User: The target is a DUF3850 domain-containing protein, or possibly one domain of it: MAVIKKKIWSEFFELVKSGKKNFELRLADFDIKEGDTLILEEWNPKTKQYTGRNLKKQVKYVLKFNLNDFGQQKEIEKKGLCVIQF

The starting design is a 91-residue minibinder: DVIEKRTPITTYQPDDDDADEDDDYPGPVFITVTASRNKKGRIRLEVRAFIKKETKYTLLIGKVAMIGVGKIVEREYKEKYGEPVEVRYLQ

Structure prediction before any mutation:
């Protein structure tokens, strides 16, 4: 079991906190698997600061895939995306 | 013959500290999954995605999110019911 920390913008943090958002789409540039703990650290993208709020989620499943249709963002083309279910 | 309707939400954001919401990112992607049985008794999942800000890039991200969530839900239904599942991705 690993603990992974990821920034989440305040708007999206509220969606997770309210229970409306149970999926996270991220660039697949880190390791994460079922059974890991994902700590979503609220980040204000305007002030560029952590707010101090966190949410801890148990990772239920991870789907990792490549999509060759992403054109302009080289990192997505190189690394792909993953959908994390919690 | 509707089994259930789910509306998962997912989002994409970069990990870059300098990124902000004014960049060309889709924001919340609302995905509706409707599970039903057709007249032949087979399970069908109808998957739709909705995005407020529609550009060429955000529509592509929304399509990716729709497919990714759809595959996860398809896996859940195959495991729960032990039978083949037909998946349709709708505009």
């Amino acid at each position: 079991m690993a603990v992974i920390k990821k920034k989440i913008w305040s708007e999206f943090f509220e969606l997770v906190k309210s229970g409306k958002k149970n999926f996270e789409l991220r660039l697949a540039d880190f390791d994460i698997k079922e059974g890991d703990t994902l700590i979503l650290e609220e980040w204000n993208p305007k002030t560029k600061q952590y707010t101090g709020r966190n949410l801890k989620k148990q990772v239920k499943y991870v789907l990792k895939f490549n999509l060759n249709d992403f054109g302009q963002q080289k990192e997505i083309e190189k690394k792909g995306l993953c959908v994390i279910q919690f | 013959d509707v089994i259930e309707k789910r509306t998962p939400i997912t989002t994409y954001q970069p990990d870059d500290d300098d990124a902000d919401e004014d960049d060309d990112y889709p924001g919340p992607v609302f995905i509706t999954v409707t599970a039903s049985r057709n007249k032949k008794g087979r399970i069908r999942l109808e998957v739709r995605a909705f995005i407020k800000k529609e550009t060429k890039y955000t529509l592509l991200i929304g399509k990716v999110a729709m497919i990714g969530v759809g595959k996860i839900v398809e896996r859940e239904y195959k495991e729960k019911y032990g039978e083949p599942v037909e998946v349709r991705y709708l505009q």

How does it sit on the target?

Advisor: The prediction finds no dependable placement for it. Every structure and every verdict on binding here is computed, not measured.

User: What happens with tryptophan in place of the binder's Tyr12, serine in place of Asp20 and tyrosine in place of Val69?

Advisor: The first two lie in a loop and the third in a helix, all without established contacts. Predicted binding is weaker. This design has no reliable pose either, so contacts cannot explain it, and the start remains the parent sequence.

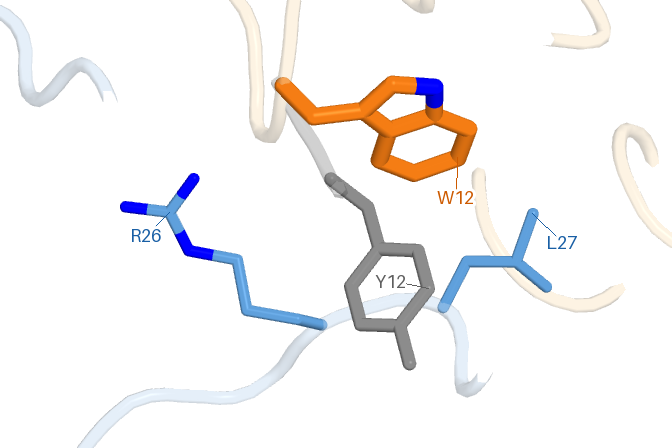
Tryptophan in place of Tyr12 near target Arg26 and Leu27, with the old binder overlaid on the new pose; close-ups show old side chains gray, new ones orange and target residues blue. Dashes in these pictures mark polar contacts in a single prediction; the discussion ignores those that don't recur across predictions.

User: And valine in place of Thr10, with glutamate in place of Leu60?

Advisor: Thr10 is in the binder's first strand and Leu60 in its helix, neither with a known partner. Predicted affinity rises sharply, and this becomes the parent sequence. The binder now settles with Val10 against target Phe23, while Glu60 makes no lasting contact. Valine keeps threonine's branched shape without the hydroxyl, which may suit an aromatic neighbor, though either edit could be responsible.

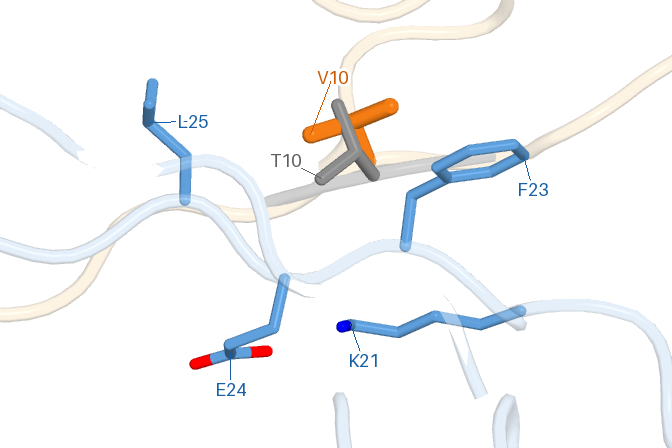
Valine in place of Thr10, with target Lys21, Phe23, Glu24 and Leu25.

User: What about arginine in place of Gln13 and leucine in place of Asp15?

Advisor: In the binder's loop, Gln13 hydrogen-bonds to the backbone of target Lys7 and Trp9 and touches Ile8, Trp9, Phe12 and Arg26. Asp15 forms salt bridges with target Lys6 and Arg26, though it lies near the like-charged Asp29. Predicted binding is far weaker, and the pose becomes uncertain. Removing an acid and adding a base probably suits this positive patch poorly.

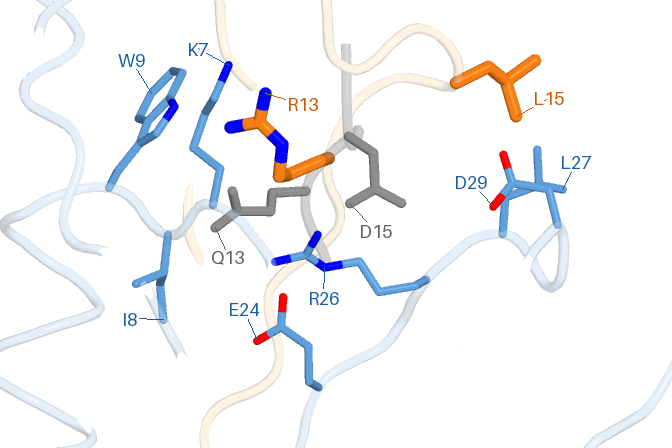
Arginine in place of Gln13 and leucine in place of Asp15, with target Lys7, Trp9, Arg26 and Asp29.

User: Suppose the helix takes glycine in place of Glu60, glutamine in place of Val64 and valine in place of Ala65.

Advisor: Glu60 has no stable partner, Val64 rests on target Leu25, Phe65 and Leu67, and Ala65 grazes Leu25. The combination is computed to be strongly unfavorable, with no trustworthy pose. Glutamine brings a polar group to a greasy patch and glycine can loosen a helix, so either may contribute.

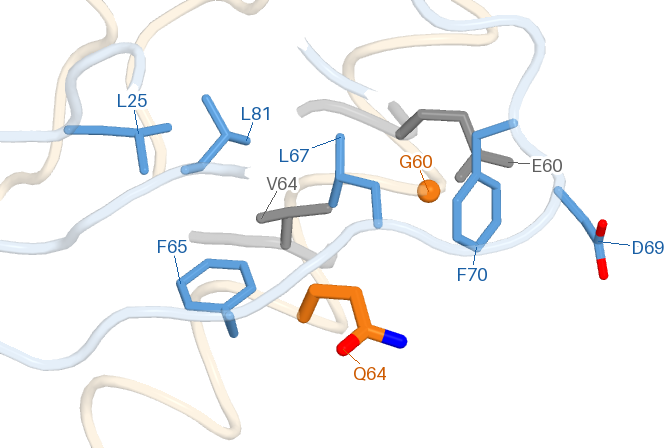
Glutamine in place of Val64 and glycine in place of Glu60, with target Leu25, Phe65, Leu67 and Phe70.

User: How does tryptophan in place of Val10 fare?

Advisor: Val10 leans on target Phe23. Predicted affinity falls steeply, and the binder loses its defined placement. The large indole ring likely does not fit there.

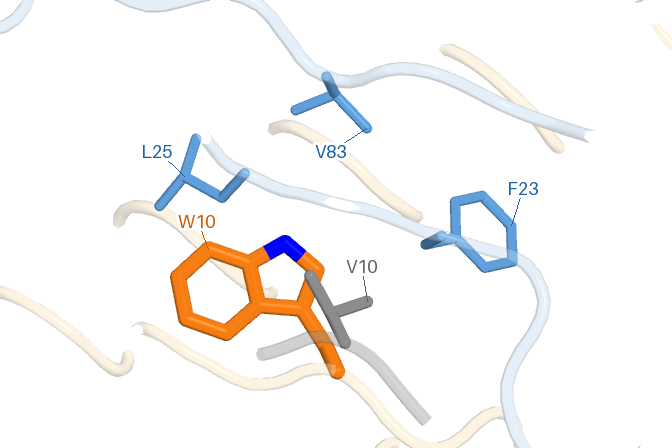
Tryptophan in place of Val10, with target Phe23, Leu25 and Val83.

User: And methionine in place of Val10?

Advisor: This replaces the same contact with target Phe23. Predicted binding is weaker, so valine stays. Methionine reaches target Phe23, Glu24, Leu25 and Val83, but binder Thr11 loses its hydrogen bond to Glu24. A longer side chain may displace its neighbor, so touching more residues need not help.

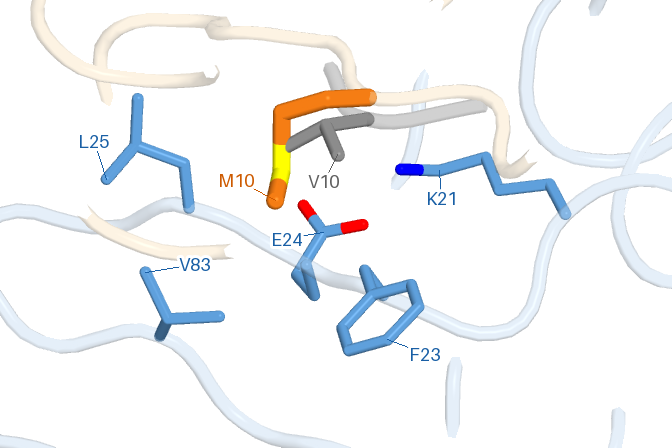
Methionine in place of Val10, with target Phe23, Glu24, Leu25 and Val83.

User: What does methionine in place of Arg75 do?

Advisor: Arg75, in the binder's helix, lies against target Tyr61. The edit is computed to be very unfavorable, and no clear pose remains. Methionine keeps much of the length, which suggests that arginine's charged tip matters.

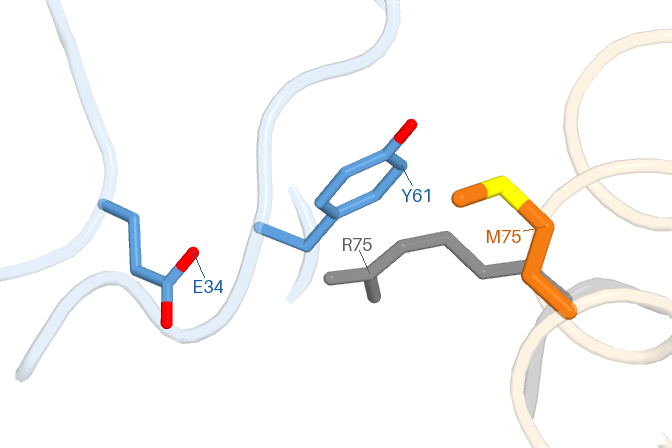
Methionine in place of Arg75, overlaid on the earlier design's pose, with target Glu34 and Tyr61.

User: What about lysine in place of Arg6, aspartate in place of Pro8 and leucine in place of Gln13?

Advisor: On the binder's strand, Arg6 brushes target Phe23 and Gln85, and Pro8 rests on Phe23. Gln13 has its backbone hydrogen bonds and packing around target Trp9. Predicted affinity rises, and all three edits enter the parent sequence.

Binder Lys6 has no regular partner. Asp8 touches target Lys21, Asn22 and Phe23, hydrogen-bonding to Asn22's side chain and backbone. Leu13 gives up glutamine's hydrogen bonds and nestles against target Ile8, Trp9, Phe12 and Glu24. Binder Ile9 also gains a backbone hydrogen bond to target Lys21. A better-anchored strand and a nonpolar fit beside the rings are both plausible causes.

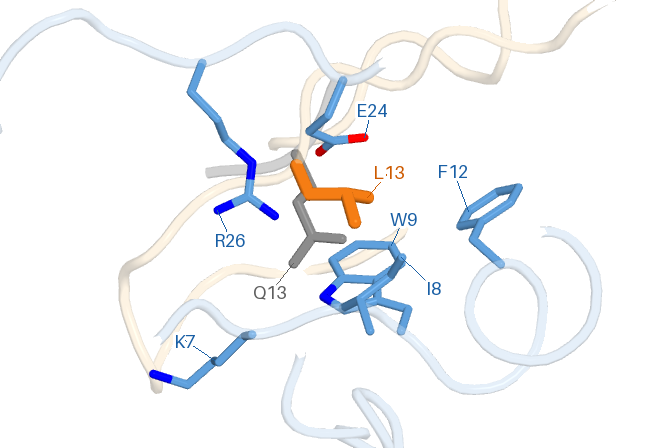
Leucine in place of Gln13, with target Ile8, Trp9, Phe12 and Glu24.

User: Now take leucine in place of Ile9, lysine in place of Leu13 and tryptophan in place of Tyr57.

Advisor: Ile9 contacts target Leu15 and Lys21, Leu13 sits by Trp9 and Phe12, and the helix's Tyr57 touches target Gln73. Predicted binding is much weaker. Leu9 adds target Phe12 and Trp57 adds Phe70, but Lys13 only skims Trp9 and Leu25 through Leu27. Losing leucine's packing may be the main cost, and both designs with a positive charge at 13 fare badly, though each carries other edits.

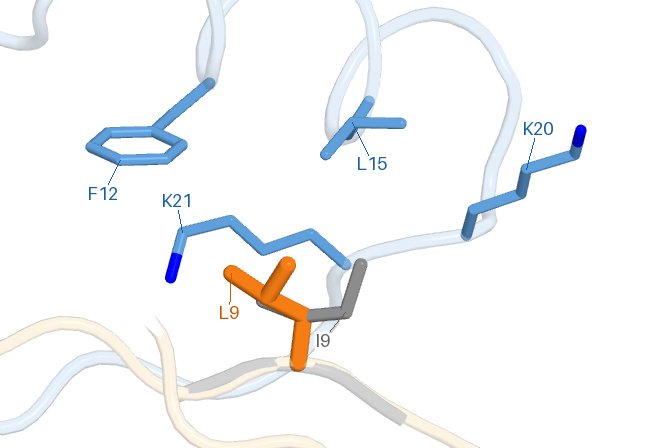
Leucine in place of Ile9, with target Phe12, Leu15, Lys20 and Lys21.

User: And tryptophan in place of Thr11, with glycine in place of Asp15?

Advisor: Binder Thr11 touches target Phe12, hydrogen-bonds to Lys21 and Glu24, and pairs backbone to backbone with Leu25. Asp15 bridges to target Lys6 and Arg26 and bonds to Lys7 through the backbone. Predicted affinity drops a long way. Trp11 merely grazes target Leu25, and Gly15 Leu27 and Asp29. Two polar anchors disappear together, which likely explains the drop.

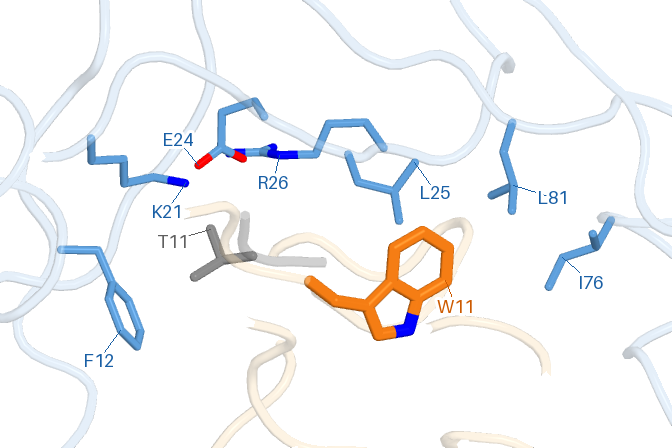
Tryptophan in place of Thr11, with target Phe12, Lys21, Glu24 and Leu25.

User: What of arginine in place of Asp8 and glutamine in place of Arg75?

Advisor: Asp8 holds target Asn22 by hydrogen bonds, and Arg75 rests on target Tyr61. The pair is computed to be highly unfavorable. Arg8 keeps only target Phe23, and Gln75 has no consistent contact. Besides the lost bonds, a positive charge may be unwelcome near target Lys20 and Lys21.

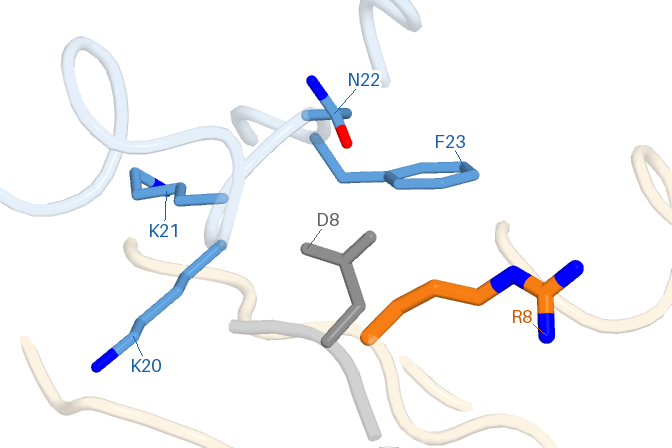
Arginine in place of Asp8, with target Lys20, Lys21, Asn22 and Phe23.

User: How about valine in place of Tyr25?

Advisor: This binder loop residue lies against target Trp9 and Phe12. Predicted affinity is essentially unchanged, and the parent sequence keeps tyrosine. Valine still reaches Trp9, while other contacts come and go, so the ring seems dispensable.

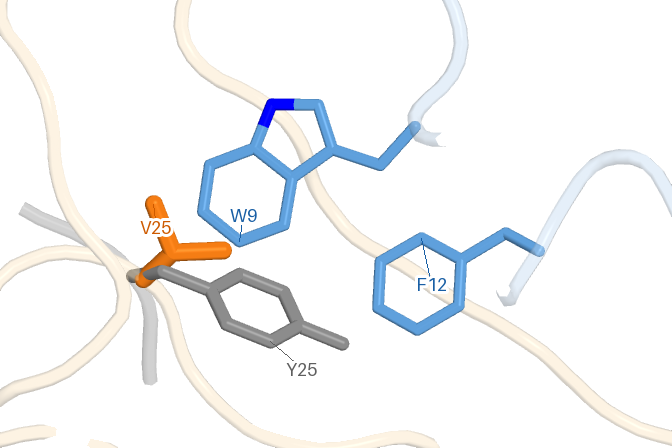
Valine in place of Tyr25, with target Trp9 and Phe12.

User: And arginine in place of Lys63?

Advisor: Lys63, in the binder's helix, only brushes target Phe70. Predicted binding is stronger, and the edit joins the parent sequence. Arg63 has no persistent target contact, but binder Tyr57 and Ile61 now meet Phe70, Ile61 also meets Leu25, and binder Ile72 leaves target Leu63. The benefit may be indirect, through a shift in how the helix sits.

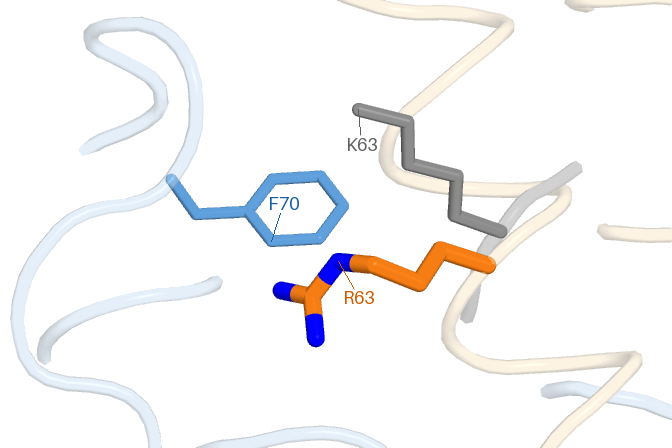
Arginine in place of Lys63, with target Phe70.

User: What happens with valine in place of Ile9 and isoleucine in place of Val69?

Advisor: Ile9 touches target Leu15 and Lys21, and Val69 touches target Phe23. Predicted affinity falls markedly. Ile69 stays on Phe23. Val9 keeps Leu15 and the backbone bond but no longer packs against Lys21, and binder Thr11 loses Lys21 too. The shorter side chain may loosen this stretch, though the edits cannot be separated.

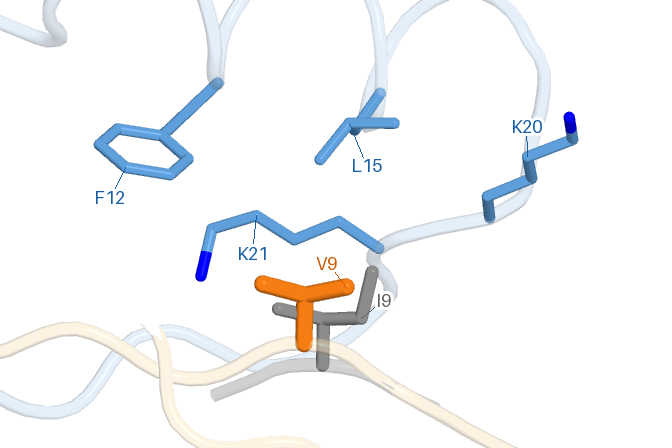
Valine in place of Ile9, with target Phe12, Leu15, Lys20 and Lys21.

User: And isoleucine in place of Tyr57, with serine in place of Arg75?

Advisor: Tyr57 lies on target Phe70 and Gln73. Arg75 touches target Tyr61 and, in this parent sequence, forms a salt bridge with Glu34. Predicted binding is far weaker. Neither replacement keeps a stable contact, so the helix probably loses its hold at two distant points.

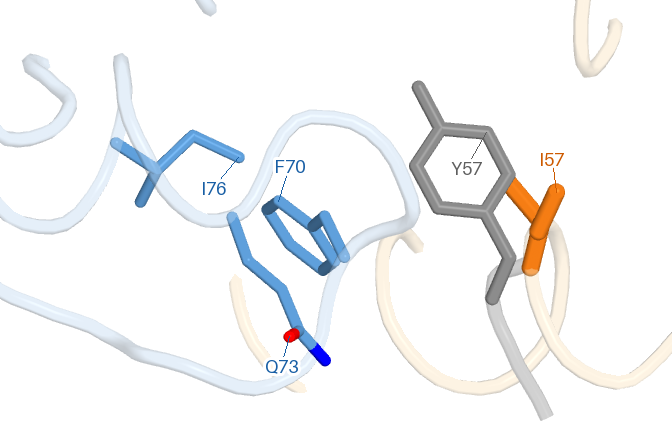
Isoleucine in place of Tyr57, with target Phe70, Gln73 and Ile76.

User: What about tyrosine in place of Ile9?

Advisor: Ile9 packs against target Leu15 and Lys21, with a backbone hydrogen bond to Lys21. The edit is computed to be strongly unfavorable. Tyrosine touches both residues but loses that bond, and binder Tyr57 leaves target Phe70. The bulky ring may push the strand out of position.

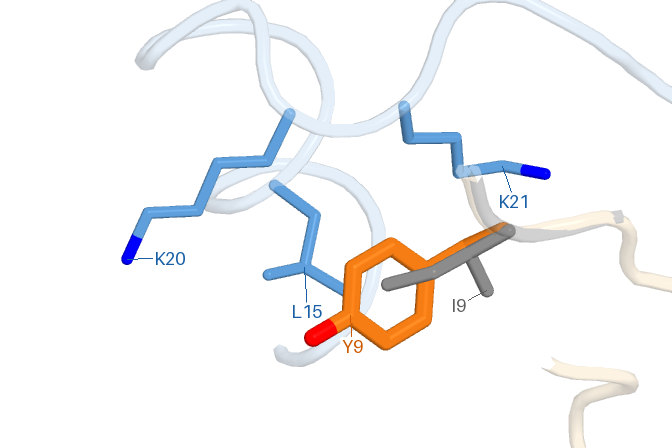
Tyrosine in place of Ile9, with target Leu15, Lys20 and Lys21.

User: Which design is best overall?

Advisor: The one carrying Lys6, Asp8, Val10, Leu13, Glu60 and Arg63: DVIEKKTDIVTYLPDDDDADEDDDYPGPVFITVTASRNKKGRIRLEVRAFIKKETKYTLEIGRVAMIGVGKIVEREYKEKYGEPVEVRYLQ

Its modelled interface is confident, and its predicted binding is far stronger than the start's.

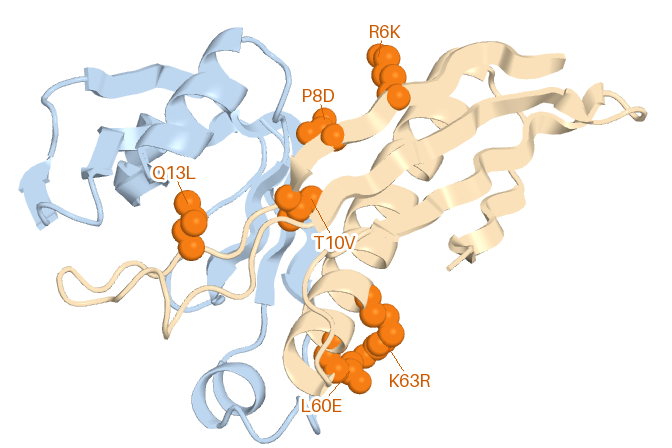
The whole final complex, with the target pale blue, the binder pale orange and side chains that differ from the start as orange spheres.

User: So what does this target want from a binder?

Advisor: The predictions favor a strand and loop running along target Lys21 to Arg26. In the binder, that means hydrogen-bonding Asp8 and Thr11, isoleucine at 9 and compact valine at 10. Further on, they favor nonpolar Leu13 against target Trp9 and Phe12, and acidic Asp15 facing target Lys6 and Arg26. Binder position 25 tolerates a smaller residue.

In the binder's helix, they favor Tyr57, Ile61 and Val64 over the patch formed by target Leu25, Phe65 and Phe70, Arg75 beside target Glu34 and Tyr61, and arginine over lysine at 63.

Single edits argue against a ring at binder position 9, larger side chains at 10 and methionine at 75. Combined edits suggest, less firmly, avoiding positive charge at 8 or 13, a polar residue at 64, and loss of the polar anchors at 11 and 15.